Scientist: The target is an XRE family transcriptional regulator: MELQITLEAARVMMGYSLKEAAKLFDVHHQTLANWEQDPNKMKQKYVQLIPEIYHFPTANIFFGSKDEFIRYKLHNDSFLIK

The starting antibody Fv, numbered sequentially along its heavy (HC) and light (LC) chains, is: VH: QVQLVQSGAEVKKPGASVKVSCKASGYNVLHSAINWMRQAPGQGLEWMGWILFSSGFTTYADKFQGRVTFTLDTSISTAYMELSRLRSDDTAVYYCARRDTRSDDNKGLDIWGQGTLVTVSS VL: DVVMTQSPLSLPVTLGQPASISCRSSQSLLHRNGFTNLHWYLQKPGQSPQLLIYEVSNRFSGVPDRFSGSGSGTDFTLKISRVEAEDVGVYYCMQNRGARVTFGQGTKLEIK

Colleague: All structures and binding changes here are computed predictions, not laboratory measurements.

Scientist: The first step is LC N33Y. The asparagine hydrogen-bonds with target E20 and K23 and rests against L24. What happens?

Colleague: It is predicted to be neutral and is not kept. Tyrosine lies against target K23 and L24 without those bonds, perhaps trading polar contacts for comparable packing.

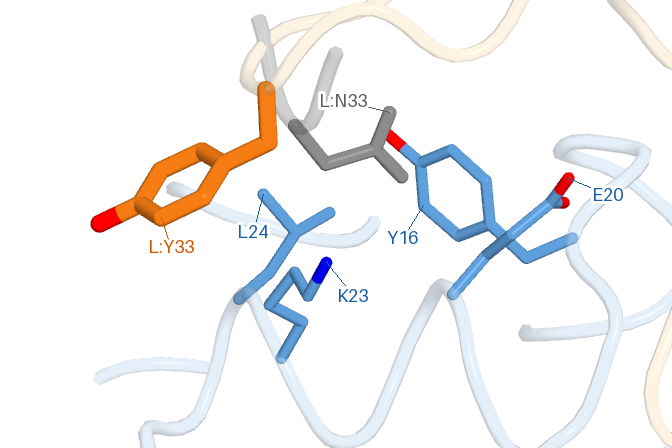
LC N33Y, with the old side chain gray, the new one orange, and target Y16, E20, K23 and L24 blue. In every panel, a dashed line is a polar contact in that particular model; the text goes by what most predictions agree on, which may be fewer bonds.

Scientist: What about HC W50L + LC F35E? The tryptophan covers target V12 and M13, and the phenylalanine meets K19 and E20.

Colleague: The pair is computed to be unfavorable. Leucine makes no lasting contact, and glutamate puts negative charge beside target E20. Lost packing or repulsion could be responsible.

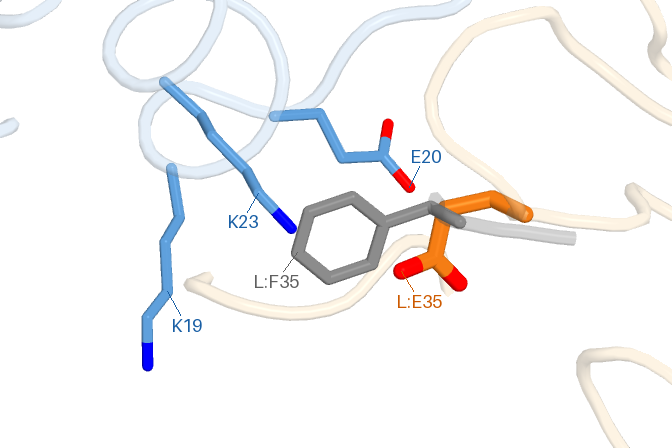
LC F35E with target K19, E20 and K23.

Scientist: In HC S103M + HC N106S, the original serine grazes target S17 and L18, while the asparagine hydrogen-bonds to the G15 backbone.

Colleague: That is expected to hurt. Methionine adds little contact, and the shorter HC S106 loses the bond, a plausible cause that this pair cannot isolate.

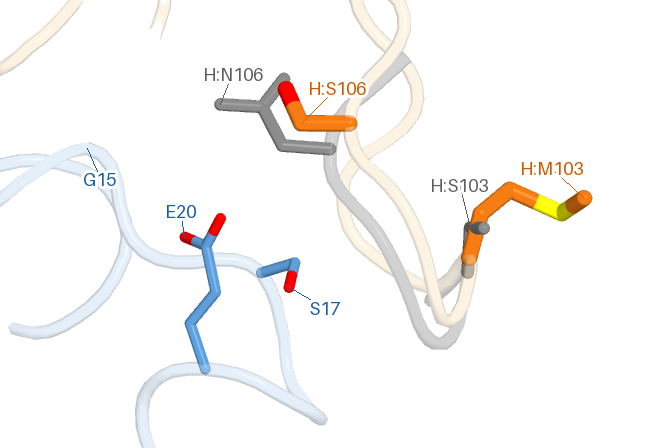
HC S103M + HC N106S with target G15, S17 and E20.

Scientist: And HC G56S, where glycine only brushes target K73?

Colleague: It is computed to be neutral, so the starting sequence stays. Serine hydrogen-bonds to target K73, perhaps gaining little over bonding with water.

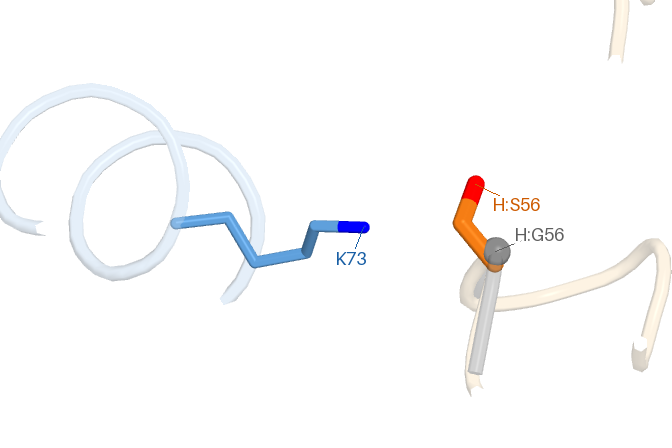
HC G56S with target K73.

Scientist: HC T101V replaces a threonine that hydrogen-bonds to target E8, touches V12 and bonds to R11 through its own backbone.

Colleague: This is predicted to be helpful and becomes the working design. Valine keeps the target R11 and V12 contacts but loses the E8 bond. A similarly shaped, nonpolar side chain may suit the surface around V12 better.

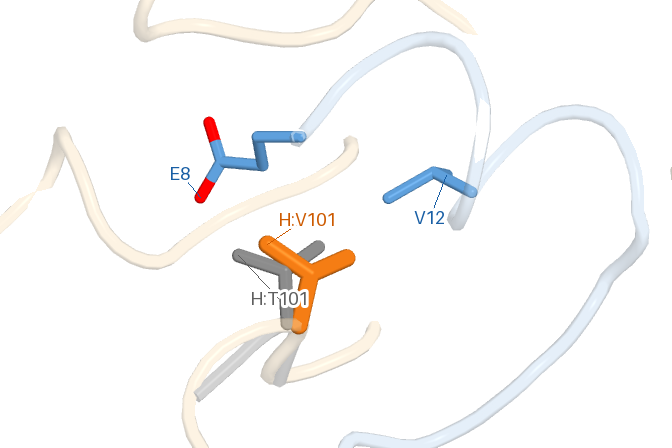
HC T101V with target E8 and V12.

Scientist: How does HC G56F + LC N33S fare? The glycine has no stable contact, and the asparagine meets target E20, K23 and L24.

Colleague: The pair is computed to be favorable, and both carry forward. Serine retains those neighbors but loses the bond to the target E20 backbone, while phenylalanine finds no steady partner. The contacts don't explain the gain.

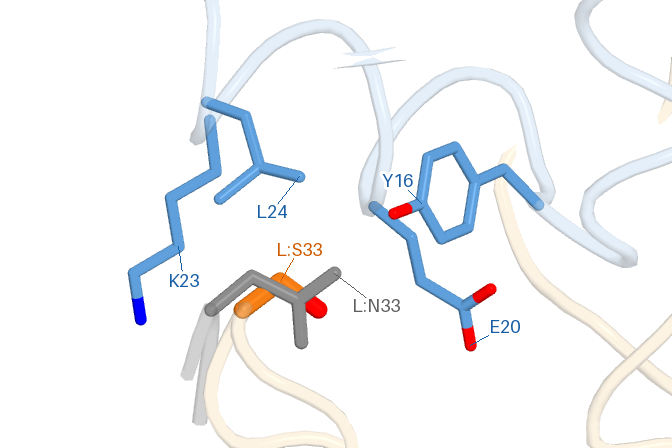
LC N33S with target Y16, E20, K23 and L24.

Scientist: Consider HC S54R + LC R32I. The serine hydrogen-bonds to target E8, and the original arginine touches L24 and forms a salt bridge with E52.

Colleague: Together they are predicted to be harmful. HC R54 pairs with target E8 but approaches positively charged K66, while isoleucine keeps only L24. Repulsion or the lost E52 bridge may outweigh the new pairing.

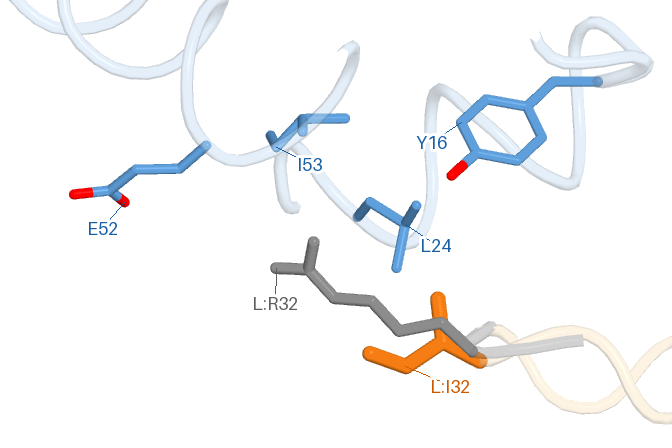
LC R32I with target Y16, L24, E52 and I53.

Scientist: And HC S55R + HC D105R? The serine sits against target F69, and the aspartate skims S17.

Colleague: This step is expected to hurt badly. Neither arginine engages much, and HC position 55 loses target F69. Backbone bonds to target A33 and K19 also disappear, so the added bulk and charge may unsettle the loops.

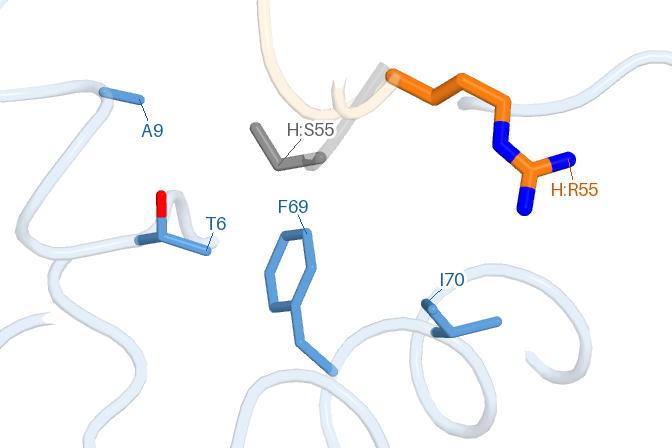
HC S55R with target T6, A9, F69 and I70.

Scientist: LC E55H + LC G98Y changes a glutamate near like-charged target E20 and a glycine lightly touching M13, M14 and G15.

Colleague: It is computed to be unfavorable, despite removing that repulsion. Neither new residue makes much contact, and HC D104 loses its bonds to target K19 and H29, suggesting an indirect cost.

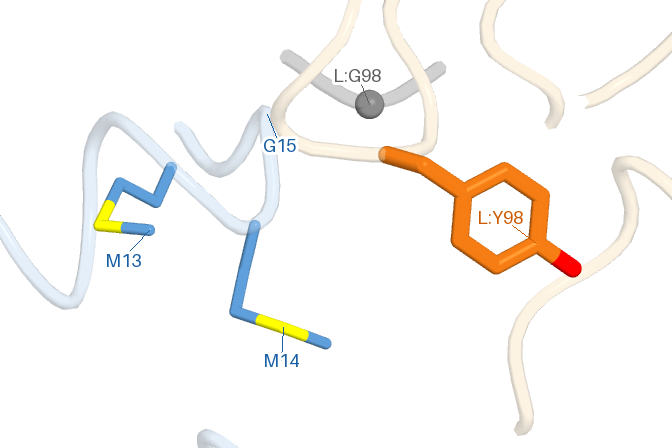
LC G98Y with target M13, M14 and G15.

Scientist: What does LC G98N do at that same glycine?

Colleague: It is predicted to be harmless, but is not adopted. Asparagine stays just as loosely associated with target M13 through G15, apparently adding nothing.

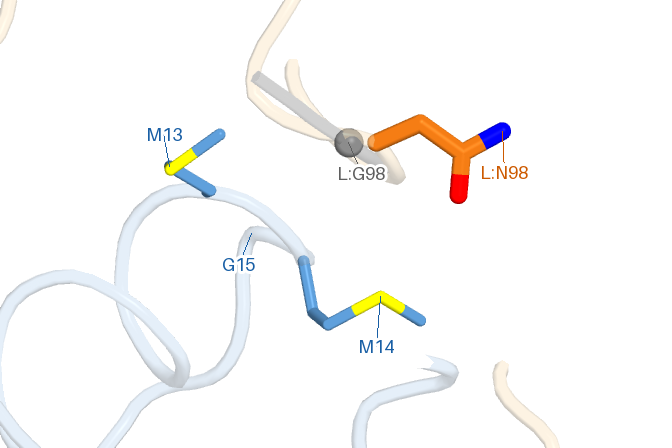
LC G98N with target M13, M14 and G15.

Scientist: How about LC F35L, whose original ring leans on target E20?

Colleague: The mutation is predicted to be harmful. Leucine still reaches target E20, but LC H31 loses its packing there and LC S33 its packing against target K23. The ring may support the surrounding loop.

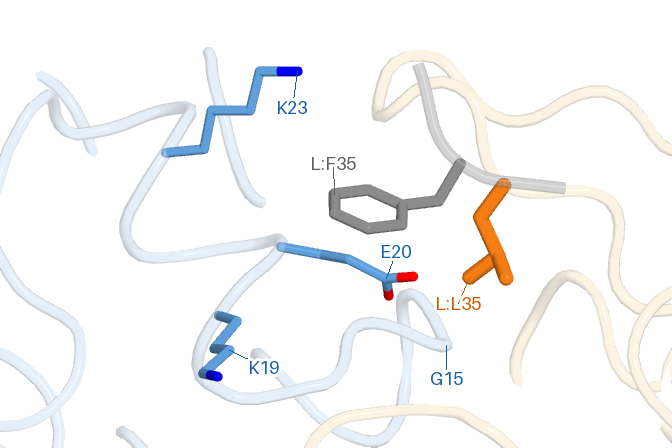
LC F35L with target G15, K19, E20 and K23.

Scientist: In HC S54Y + LC H31S, the original serine bonds to target E8, and the histidine contacts Y16 and E20.

Colleague: That is expected to make little difference, and the working design stands. Tyrosine lies against target T6 and K66, and the new serine hydrogen-bonds to E20, possibly offsetting what is lost.

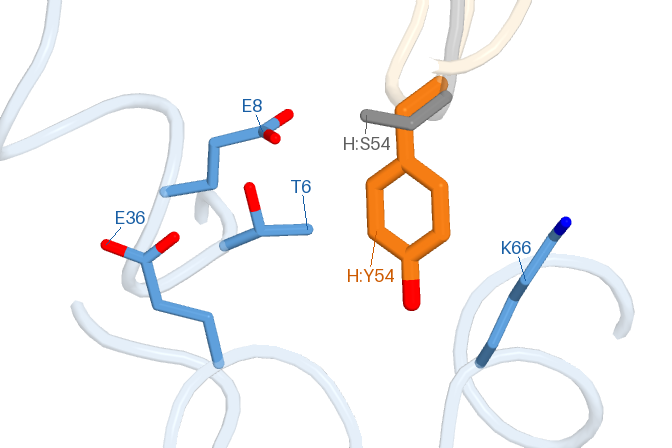
HC S54Y with target T6, E8, E36 and K66.

Scientist: And LC A99G? Alanine touches target M13 and shares a backbone hydrogen bond with it.

Colleague: It is computed to be neutral and is left out. Glycine only grazes target V12 through G15, so alanine's contacts seem dispensable.

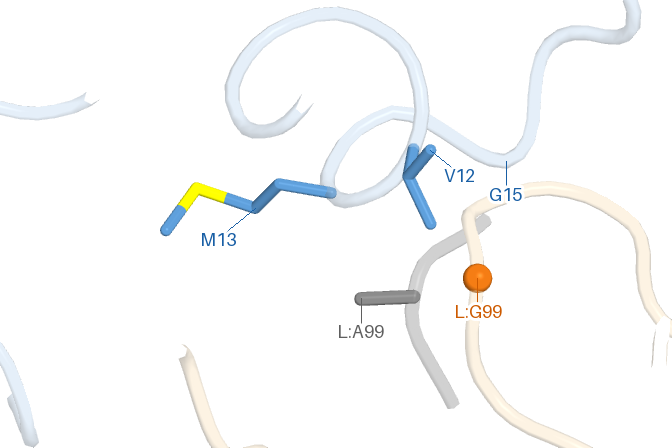
LC A99G with target V12, M13 and G15.

Scientist: HC D104P replaces an aspartate that hydrogen-bonds to target H29, rests against K19 and H29, and uses its backbone to bond with S17 and K19.

Colleague: This is expected to help and joins the working design. Proline gives up the target H29 bond but keeps the rest. HC D105 gains a salt bridge with target K19, and HC F56 reaches target K73. Proline's ring may hold the loop in a suitable shape.

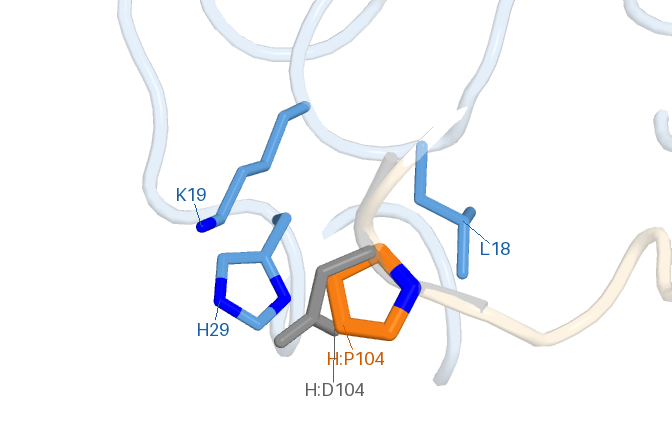
HC D104P with target L18, K19 and H29.

Scientist: What about the reversion LC S33N? Serine touches target E20 and L24, and its backbone bonds to K23.

Colleague: It is predicted to be harmless, and serine stays. Asparagine restores the bond to the target E20 backbone without evident benefit. This hints that HC G56F mattered more in the earlier pair, though the background has changed.

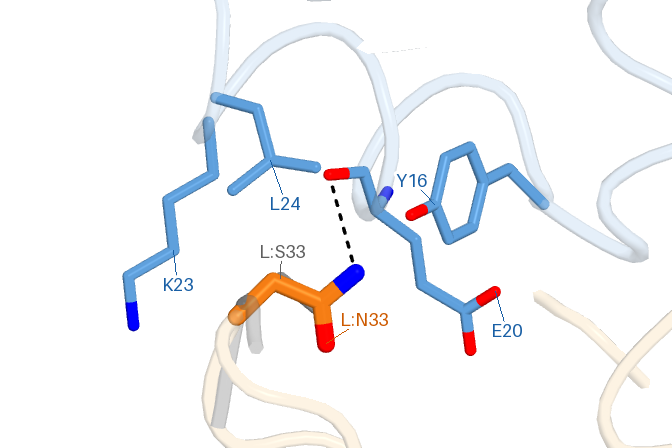
LC S33N with target Y16, E20, K23 and L24.

Scientist: Take HC L52Y + HC F57M. Leucine contacts target A9, and phenylalanine meets I5, A9, F69 and F79.

Colleague: The pair is computed to be neutral and is not retained. Tyrosine touches target A9 and V12 and bonds to E8, which HC S54 releases. Methionine meets target I5 and M13. Gains and losses plausibly cancel.

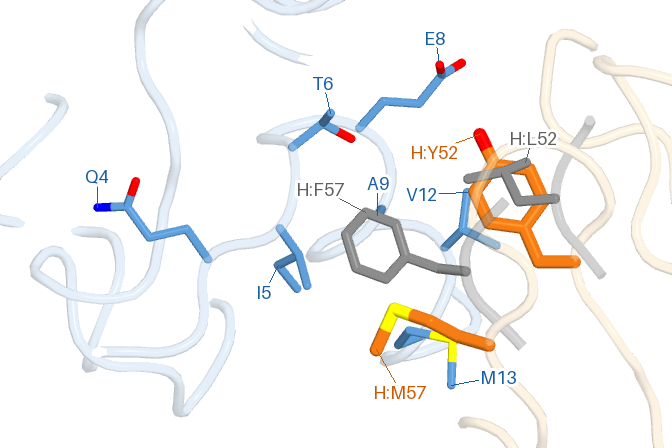
HC L52Y + HC F57M with target Q4, I5, T6, E8, A9, V12 and M13.

Scientist: And HC F57M alone, replacing the ring on that same patch?

Colleague: It is expected to change little, so phenylalanine remains. Methionine again settles against target I5 and M13, suggesting that either hydrophobic side chain serves.

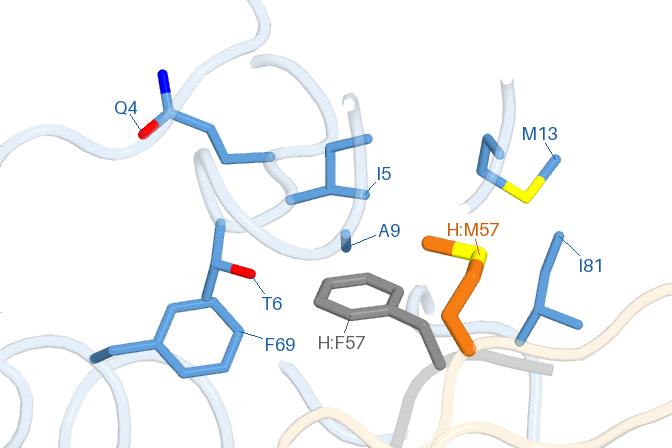
HC F57M with target Q4, I5, T6, A9, M13, F69 and I81.

Scientist: LC R32N changes the arginine that touches target L24 and pairs with E52. What follows?

Colleague: It is predicted to be harmless, though not adopted. Asparagine only brushes target Y16 and L24. The salt bridge therefore looks optional, and its loss alone probably doesn't explain the HC S54R + LC R32I result.

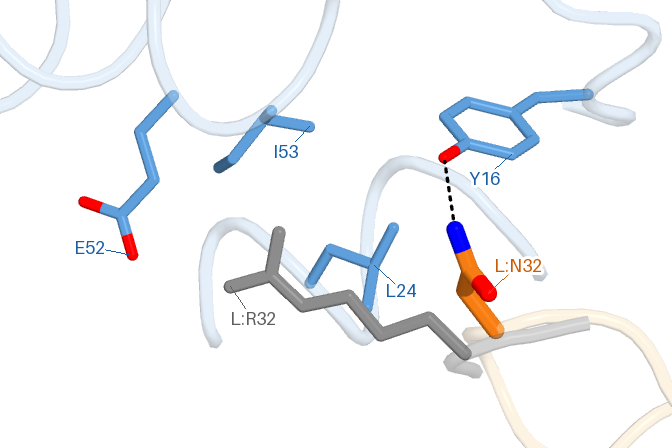
LC R32N with target Y16, L24, E52 and I53.

Scientist: Which design is best overall?

Colleague: The one carrying HC G56F + HC T101V + HC D104P + LC N33S. Its predicted binding is far better than the starting design's, with moderate confidence in the modelled interface: VH: QVQLVQSGAEVKKPGASVKVSCKASGYNVLHSAINWMRQAPGQGLEWMGWILFSSFFTTYADKFQGRVTFTLDTSISTAYMELSRLRSDDTAVYYCARRDVRSPDNKGLDIWGQGTLVTVSS VL: DVVMTQSPLSLPVTLGQPASISCRSSQSLLHRSGFTNLHWYLQKPGQSPQLLIYEVSNRFSGVPDRFSGSGSGTDFTLKISRVEAEDVGVYYCMQNRGARVTFGQGTKLEIK

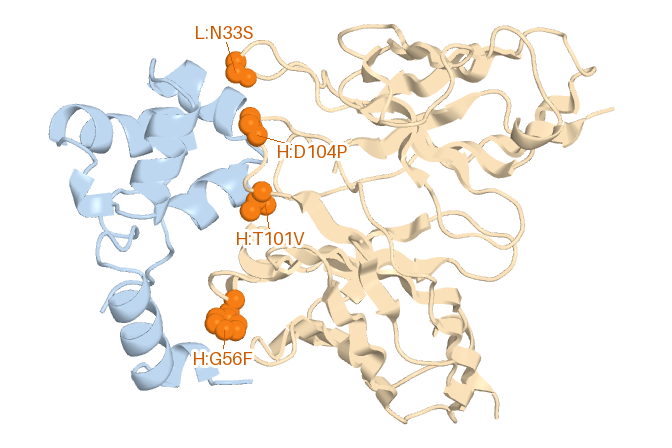
The whole final complex, with the target pale blue, the binder pale orange and side chains differing from the start as orange spheres.

Scientist: What does this target want from a binder?

Colleague: The predictions favor a compact nonpolar valine at HC 101 beside target V12, and proline at HC 104 against target K19 and H29, with that loop's backbone bonds preserved. They favor keeping the aromatic LC F35 against target E20, while HC 57 accepts phenylalanine or methionine near target I5.

Evidence from paired mutations is less certain, but supports large aromatics at HC 50 on target V12 and M13 and at HC 56 near target K73. It also supports a small HC S55 by target F69, an acidic HC D105 near target K19, and asparagine at HC 106.

The predictions argue against replacing the LC F35 ring with leucine or, probably, an acid, and especially against arginines at HC 55 and 105 together. An extra hydrogen bond alone brings no clear predicted gain, so fit and loop shape appear to matter more.